Interviewer: The target is the aminomethyltransferase from the *Bathymodiolus thermophilus* thioautotrophic gill symbiont.
Target sequence, possibly one domain of the protein: MITRTPVLKVSGKDAQSFLQGQLSNEINKIVDGQWQLNAYCQHQGRIIALMWVQKQGDDFYLDFALDLKAVVQNRLKMFALNAAVVFNEVDCQEKVIEEAQVTLATSEKFIPQDLNLDIDEVGVSFTKGCYPGQEVVARVHYLGTPKRRLYQFECDFEVNPLDKLTLEDATKNVGTVLNQVKSRFFAVLKIAEKDNTIFINNQPVKLLELANFPS
Starting binder, a 73-residue minibinder and the first reference: MDAVDELIEEMKDSIQTKEEVIAVLDDLKEFIRFNKHKYDKDEVERLIEFMEDSVKKFGLEDRLEEVKELIKQ

Modelled complex:
């Protein structure tokens, strides 16, 4: 069971409508006390932060990578200048990442479909109104087919964010590492290559399964 | 202290690199574009004024001029 540790509280009269206009999922339908997966995107559809959002009464709590706190908070506050929204930092002295996550190093490198957020609408609603980058996300969904997906891998050595996945001869980049948790790591991989032997730094890695986001 | 002053004070501590300055300028351009008839021009001008020293430090004057051109409309 993954423990959520929010880093930012969003409150005020306009908190729900503001977040609905900024995030990728259906904020208006969050069940009180439950966590909902969202992407916070820039207007070209790239994910600034991958976050879990919880509603508690009229207040919202955002759980995302700690090294993105300044970036996300500053941008949200700027976009909230027209709104009755209050932001408070939640005291989070230490935060352990135990799942697939976007961090400062990997911010703005992926679109929601690369991280499987469209599957069962786990992190994206296709029936909600506008949010930054929605045109790109919708175009891939309605007019295209995702060519890359997030997979879980296993290896016994250290990998780093943005390390390249290759085929045996290392001549072609076929994927990109997101993050590592112990002996497992998450990486975006071209779907066409999922049945090939995959390498990082000329060492083979074991593909386990398509990544998911347990709530 | 109003919301703009609070944002400026937080940015003083959190904006240290060229990449961070570029990100703020890009965010400001998006804010202006998506709030064209709703944003307070004086608030945006205060943010621009705050950014001037950082922009000069990193040679980003052309990017700041793009922001200034957006608010002239």
């Amino acid at each position: 069971m993954i423990t959520r540790t929010p880093v930012l509280k969003v409150s005020g009269k306009d908190a729900q409508s503001f977040l609905q206009g900024q995030l990728s999922n259906e904020i208006n339908k969050i069940v009180d006390g439950q966590w909902q997966l969202n992407a916070y995107c820039q207007h070209q559809g790239r994910i600034i932060a991958l976050m879990w959002v919880q509603k508690q009464g009229d207040d919202f709590y955002l759980d995302f990578a700690l090294d993105l706190k300044a970036v996300v908070q500053n941008r949200l506050k700027m976009f909230a200048l027209n709104a009755a929204v209050v932001f408070n930092e939640v005291d989070c002295q230490e935060k352990v990442i135990e799942e697939a996550q976007v961090t400062l190093a990997t911010s703005e490198k992926f679109i929601p479909q690369d991280l499987n957020l469209d599957i069962d609408e786990v992190g994206v609603s296709f029936t909600k109104g506008c949010y930054p980058g929605q045109e790109v996300v919708a175009r891939v969904h309605y007019l295209g087919t995702p060519k890359r997906r997030l997979y879980q891998f296993e290896c016994d050595f250290e990998v780093n964010p943005l390390d390249k996945l290759t085929l045996e001869d290392a001549t072609k980049n076929v994927g990109t590492v997101l993050n590592q948790v112990k002996s497992r790591f998450f990486a975006v991989l071209k779907i066409a290559e999922k049945d090939n032997t995959i390498f990082i730094n000329n060492q083979p890695v074991k593909l386990l399964e398509l990544a998911n986001f347990p709530s | 202290m109003d919301a703009v002053d609070e944002l400026i004070e937080e940015m003083k501590d959190s904006i240290q690199t060229k990449e961070e300055v570029i990100a703020v300028l890009d965010d400001l351009k998006e804010f202006i574009r998506f709030n064209k008839h709703k944003y307070d021009k004086d608030e945006v001008e205060r943010l621009i004024e705050f950014m001037e020293d950082s922009v000069k430090k990193f040679g980003l004057e052309d990017r700041l001029e793009e922001v200034k051109e957006l608010i002239k409309q």
Everything said here about binding, structures and outcomes alike, comes from computed predictions, not laboratory measurements. Trial 1 combines two changes in the binder, Leu28Val and Lys38Leu. What happens?

Designer: Computed binding goes down sharply, so the reference stays as it is. In the reference, Leu28 on the binder's second helix rests against the target's Met78, while Lys38, in a loop, only grazes the target's Asn82. With both changes in place, the model finds no settled placement for the binder. Valine is smaller than leucine and may fill the space by Met78 less well, but the pair can't be separated.

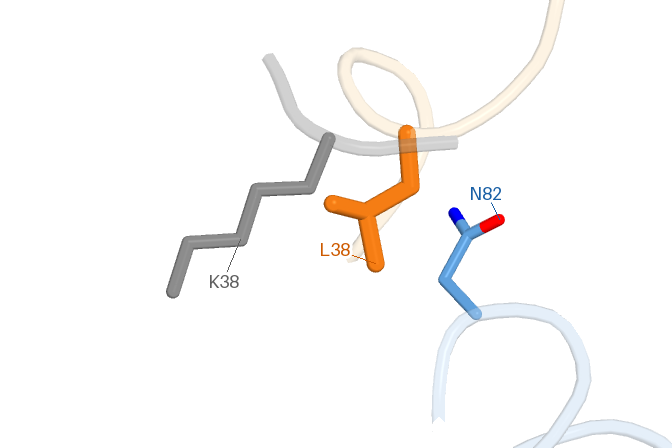
Close-up of Lys38Leu in trial 1, with the old side chain in gray, the new one in orange and the target's Asn82 in blue. Only one of the repeated predictions is pictured each time, with dashes for its possible hydrogen bonds; the discussion ignores those that don't recur across predictions.

Interviewer: Trial 2 also pairs two changes on helix 2, Glu19Lys and Ala23Leu. Neither original residue has a steady contact with the target. Does that matter?

Designer: Predicted binding is improved, and both changes carry forward into the new reference. Lys19 now hydrogen-bonds to the backbone of the target's Leu104, and Leu23 lies against the target's Val71. A larger greasy side chain beside valine is a plausible gain, though the trial doesn't show which change matters more.

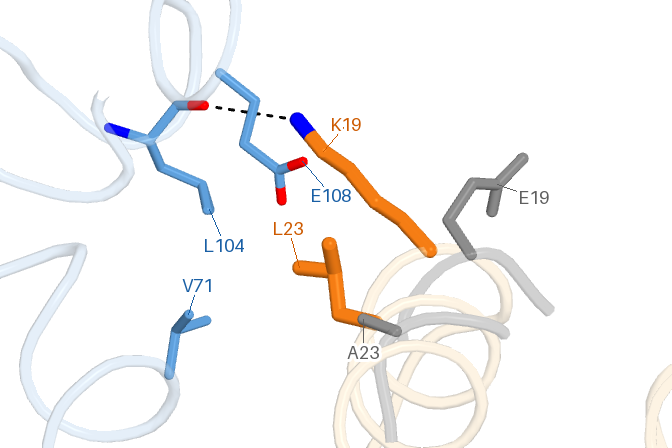
Close-up of Glu19Lys and Ala23Leu in trial 2, with the target's Val71, Leu104 and Glu108.

Interviewer: Trial 3 is Asp27Gln, on helix 2. Asp27 touches the target's Arg75 and Met78. What does the swap do?

Designer: The modelled interface deteriorates badly, and the change is dropped. Gln27 still touches Arg75 and Met78, but the salt bridge from Asp27 to Arg75 is gone. Contacts elsewhere go too: Lys19 with Leu104, Leu23 with Val71, and Phe31 with the target's Leu81. The likely reason is that neutral glutamine can't replace the negative charge facing Arg75.

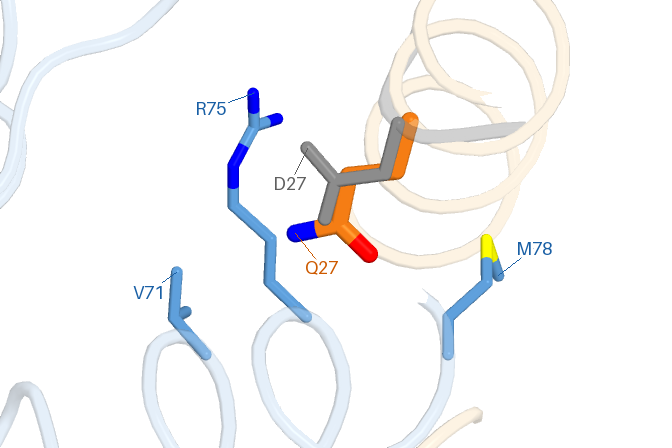
Close-up of Asp27Gln in trial 3, with the target's Val71, Arg75 and Met78.

Interviewer: In trial 4, Glu10Asp shortens an acidic side chain on helix 1. How does it fare?

Designer: Predicted binding is unchanged, and the reference keeps Glu10. That glutamate hydrogen-bonds to the target's Gln73 and forms a salt bridge with its Lys77, but it also sits near Glu89, another negative charge. Asp10 keeps the salt bridge and loses the hydrogen bond, while the crowding with Glu89 is no longer seen. Perhaps the loss and the relief offset each other.

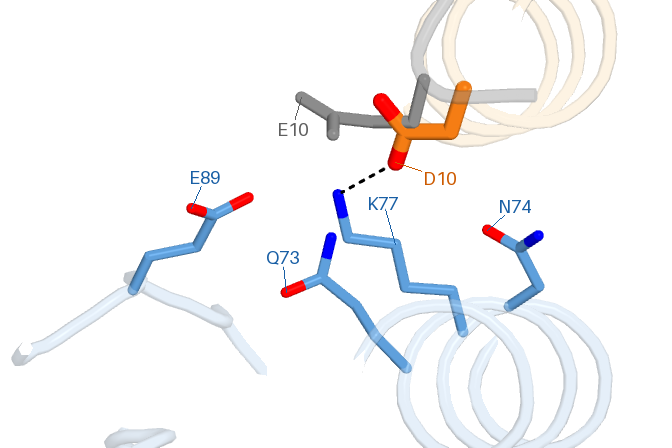
Close-up of Glu10Asp in trial 4, with the target's Gln73, Asn74, Lys77 and Glu89.

Interviewer: Trial 5 joins Leu7Met on helix 1 with Glu30Val on helix 2. What is the result?

Designer: Computed binding drops a long way, and neither change is kept. Leu7 nestles among the target's Asn74, Lys77 and Met78. Glu30 hydrogen-bonds to His43, through both its side chain and its backbone, and pairs with the positive charge of Arg75. The double variant has no reliable placement. Valine can't supply Glu30's charge or hydrogen bonds, which may be costly, but Leu7Met could contribute as well.

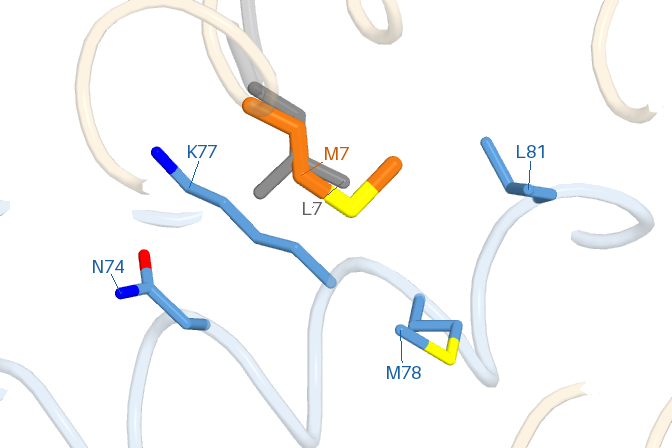
Close-up of Leu7Met in trial 5, with the target's Asn74, Lys77, Met78 and Leu81.

Interviewer: Trial 6 puts Glu10Ile together with Ser14Thr, in the loop after helix 1. Does the interface tolerate them?

Designer: No, the modelled interface is much worse, and the reference stands. Ile10 touches Lys77 but has neither the salt bridge nor the hydrogen bond to Gln73. Thr14 keeps Ser14's hydrogen bond to the target's Asn74 and adds contact with Ala70. The Lys19 and Leu23 contacts disappear. A greasy side chain among polar target residues is a likely problem, though Ser14Thr isn't cleared of blame.

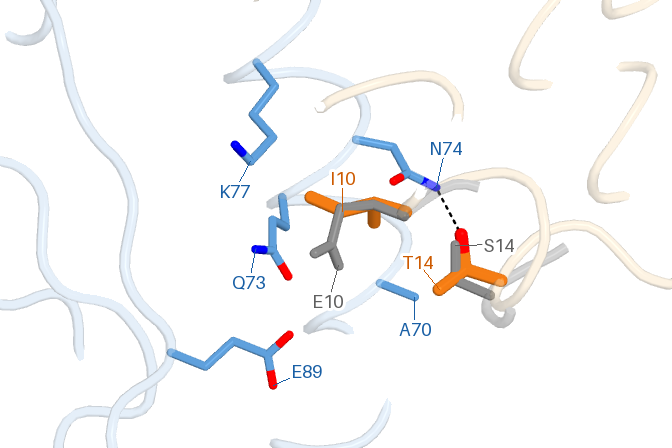
Close-up of Glu10Ile and Ser14Thr in trial 6, with the target's Ala70, Gln73, Asn74, Lys77 and Glu89.

Interviewer: Trial 7 returns to position 28 with Leu28Ile alone. The two side chains are equal in size, so does anything change?

Designer: Yes, predicted binding is greatly reduced, and Leu28 stays. Ile28 still meets Met78, Lys19 now rests on Leu104, and Glu30 gains contact with the target's Gln42. One possible cost is that the binder's Asp26 comes close to the target's Glu108, placing two negative charges together. Otherwise the contacts don't explain so large a fall.

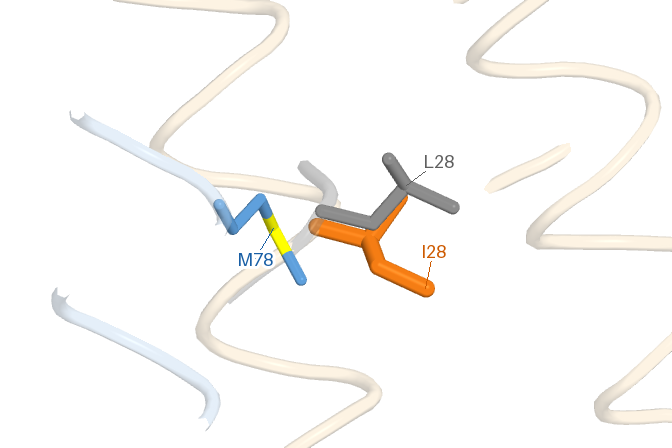
Close-up of Leu28Ile in trial 7, with the target's Met78.

Interviewer: Trial 8 tests position 30 by itself, with Glu30Lys. What follows from reversing the charge?

Designer: Computed binding goes down steeply, and the change is rejected. Glu30's salt bridge with Arg75 and its hydrogen bonds to His43 give way to a variant the model can't place with confidence. Lysine would bring a positive charge towards Arg75, so repulsion is a reasonable inference.

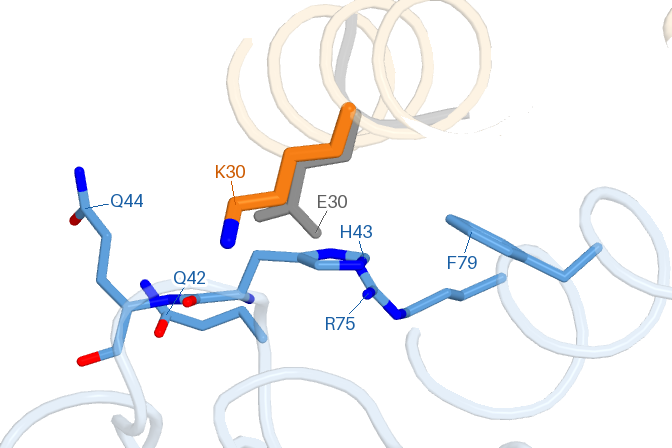
Close-up of Glu30Lys in trial 8, the variant laid onto the earlier design's pose, with the target's Gln42, His43, Gln44, Arg75 and Phe79.

Interviewer: Trial 9 changes both positions, Glu10His and Glu30Ile. Do new contacts make up for the old ones?

Designer: They don't; the modelled interface deteriorates heavily, and the reference holds. His10 hydrogen-bonds to both Gln73 and Asn74, and Ile30 touches His43 and the target's Phe79. Asp27 also reaches Phe79, but Phe31 loses Met78. Ile30 can't form Glu30's salt bridge with Arg75, a likely part of the cost, though the trial doesn't isolate it.

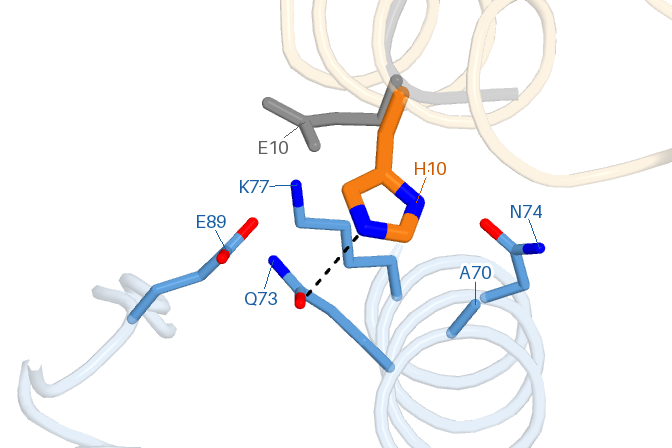
Close-up of Glu10His in trial 9, with the target's Ala70, Gln73, Asn74, Lys77 and Glu89.

Interviewer: Trial 10 brings in two threonines, Leu7Thr and Ile15Thr. What do they do?

Designer: Predicted binding is far lower, and both are discarded. Leu7 has its contacts with Asn74, Lys77 and Met78, whereas Ile15, in the loop, only brushes Asn74. No trustworthy placement emerges for the variant. Threonine is smaller and more polar than leucine, so lost greasy contact at position 7 is a fair suspicion, not an isolated cause.

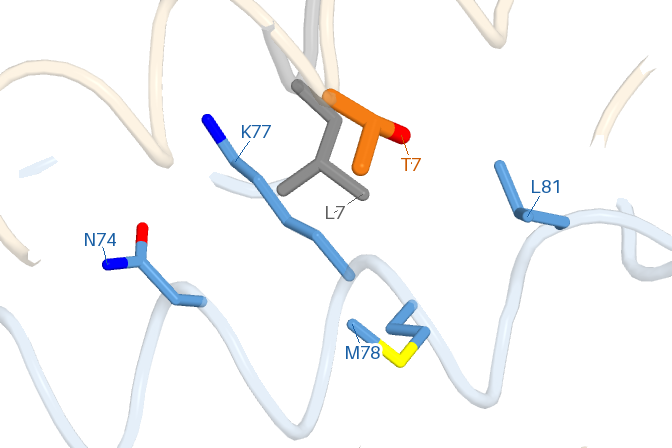
Close-up of Leu7Thr in trial 10, the variant laid onto the earlier design's pose, with the target's Asn74, Lys77, Met78 and Leu81.

Interviewer: Trial 11 is Glu10Leu with Glu30Tyr. Can a large aromatic serve at position 30?

Designer: Not in this pairing: computed binding falls far below the reference, which remains in place. Tyr30 lies against His43 and Phe79, and Leu10 against Gln73 and Lys77. The binder's Glu6 gains a salt bridge with Lys77, but Val4 loses Leu81, and the Lys19 and Leu23 contacts vanish. Both changes remove a negative charge that had a positive partner, which may outweigh the added contact.

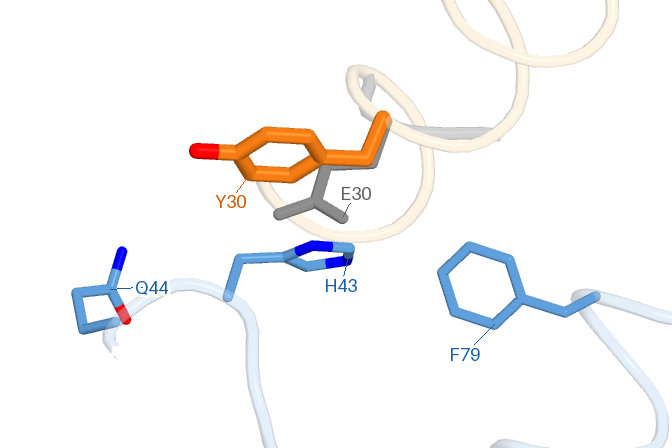
Close-up of Glu30Tyr in trial 11, the old binder laid onto the new pose, with the target's His43, Gln44 and Phe79.

Interviewer: Trial 12 moves to helix 3 with Leu47Met. Leu47 has only marginal contact with Leu81. Is there room to gain?

Designer: Predicted binding is reduced, though less drastically than in many trials, and Leu47 is retained. Met47 does touch Met78 and Leu81. Meanwhile Leu7 loses Asn74 and Phe31 loses Leu81. The new contact may come at the expense of established ones.

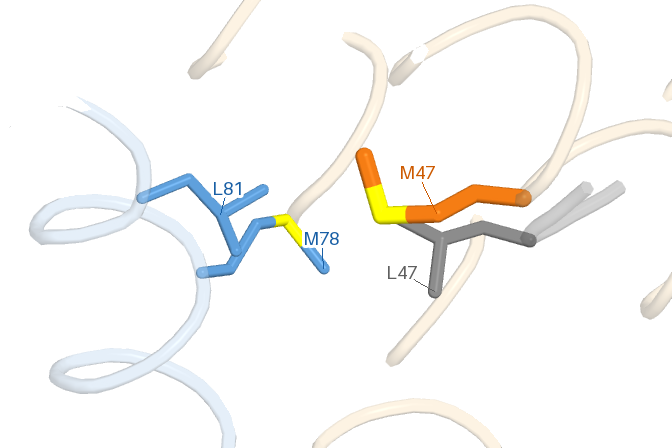
Close-up of Leu47Met in trial 12, with the target's Met78 and Leu81.

Interviewer: Trial 13 is Asp27Glu, which keeps the negative charge. Is charge enough?

Designer: Apparently not, as the modelled interface deteriorates severely and Asp27 stays. The model no longer settles on a placement, so the contacts with Arg75 and Met78 can't be relied on. Glutamate is longer than aspartate, and that extra length may not fit here.

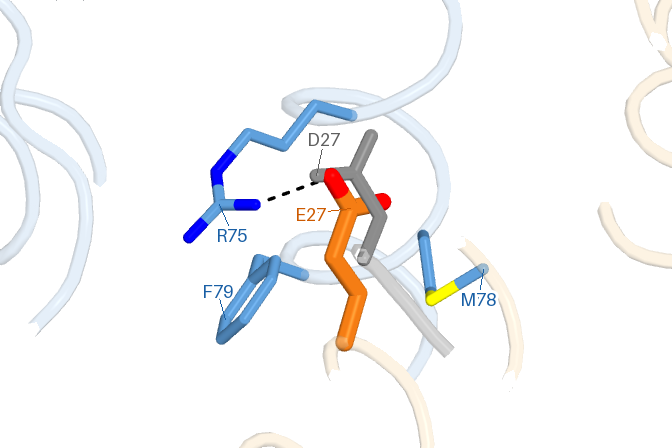
Close-up of Asp27Glu in trial 13, with the target's Arg75, Met78 and Phe79.

Interviewer: Trial 14 is Glu10Ser, a small, uncharged side chain at position 10. What does it give?

Designer: Computed binding goes up, and Ser10 joins the reference. It gives up the salt bridge with Lys77 but still touches that residue, and it hydrogen-bonds to both Gln73 and Asn74. Leu7 gains Leu81, while Val4 loses it and Lys19 loses Leu104. A small polar group probably suits this polar patch, without placing a negative charge near Glu89.

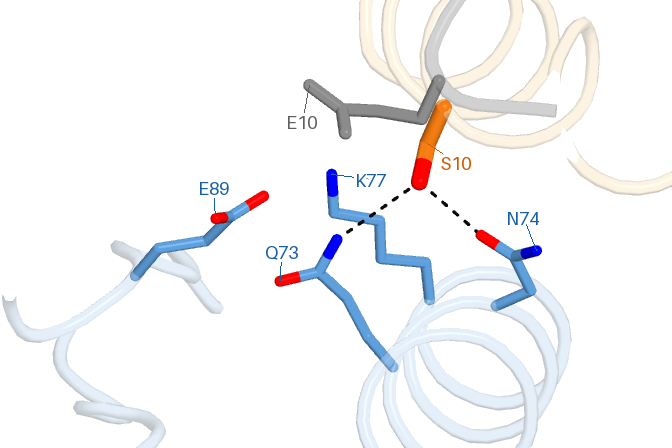
Close-up of Glu10Ser in trial 14, with the target's Gln73, Asn74, Lys77 and Glu89.

Interviewer: Trial 15 is Phe31Lys, on helix 2. Phe31 touches the target's Met78, Phe79 and Leu81. How does lysine do there?

Designer: Predicted binding is strongly reduced, so Phe31 remains. Lys31 hydrogen-bonds to Met78's backbone and still touches Met78 and Phe79, but contact with Leu81 is lost. Val4 and Glu43 of the binder now reach Leu81 instead. A charged side chain is likely a poor match for this greasy surface.

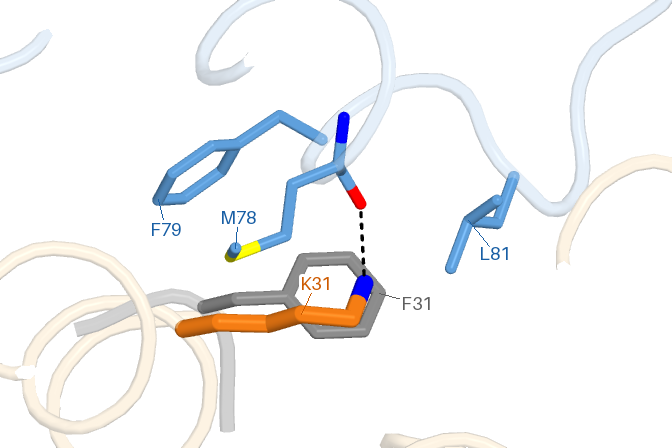
Close-up of Phe31Lys in trial 15, with the target's Met78, Phe79 and Leu81.

Interviewer: Which design is the overall best, and what does this target want from a binder?

Designer: The best is the reference from trial 14, carrying Glu19Lys, Ala23Leu and Glu10Ser. Its predicted binding is far better than the starting design's.
Final sequence: MDAVDELIESMKDSIQTKKEVILVLDDLKEFIRFNKHKYDKDEVERLIEFMEDSVKKFGLEDRLEEVKELIKQ

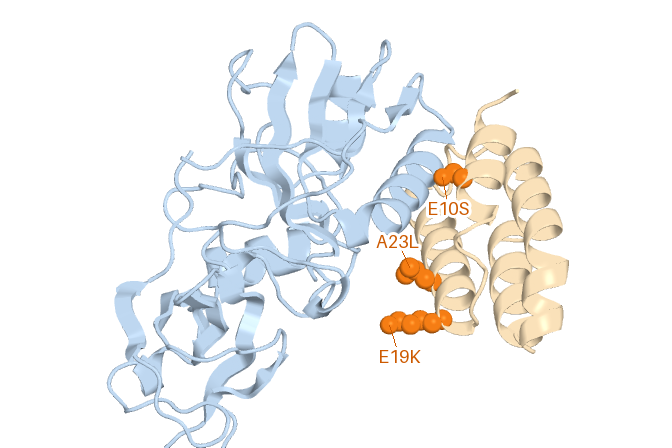
The whole final complex, with the target in pale blue, the binder in pale orange and the side chains that differ from the start as orange spheres.

Designer: The predictions favor a greasy centre with charged and polar contacts around it. Phe31 should stay aromatic rather than become lysine, and Leu28 should stay leucine, since even isoleucine costs heavily. Leu7 looks valuable too, but its changes were only tried in pairs. Asp27 faces Arg75, where both charge and length seem to matter. Glu30 serves His43 and Arg75; lysine alone fails there, and the greasy or aromatic replacements fail only in combinations. Position 10 favors small, polar serine, while its greasy versions do badly alongside other changes. Leu23 beside Val71 is promising, but its benefit isn't separated from that of Lys19, whose own contact doesn't persist in the final design. What to avoid is trading an established contact for a new one on the strength of added contact alone.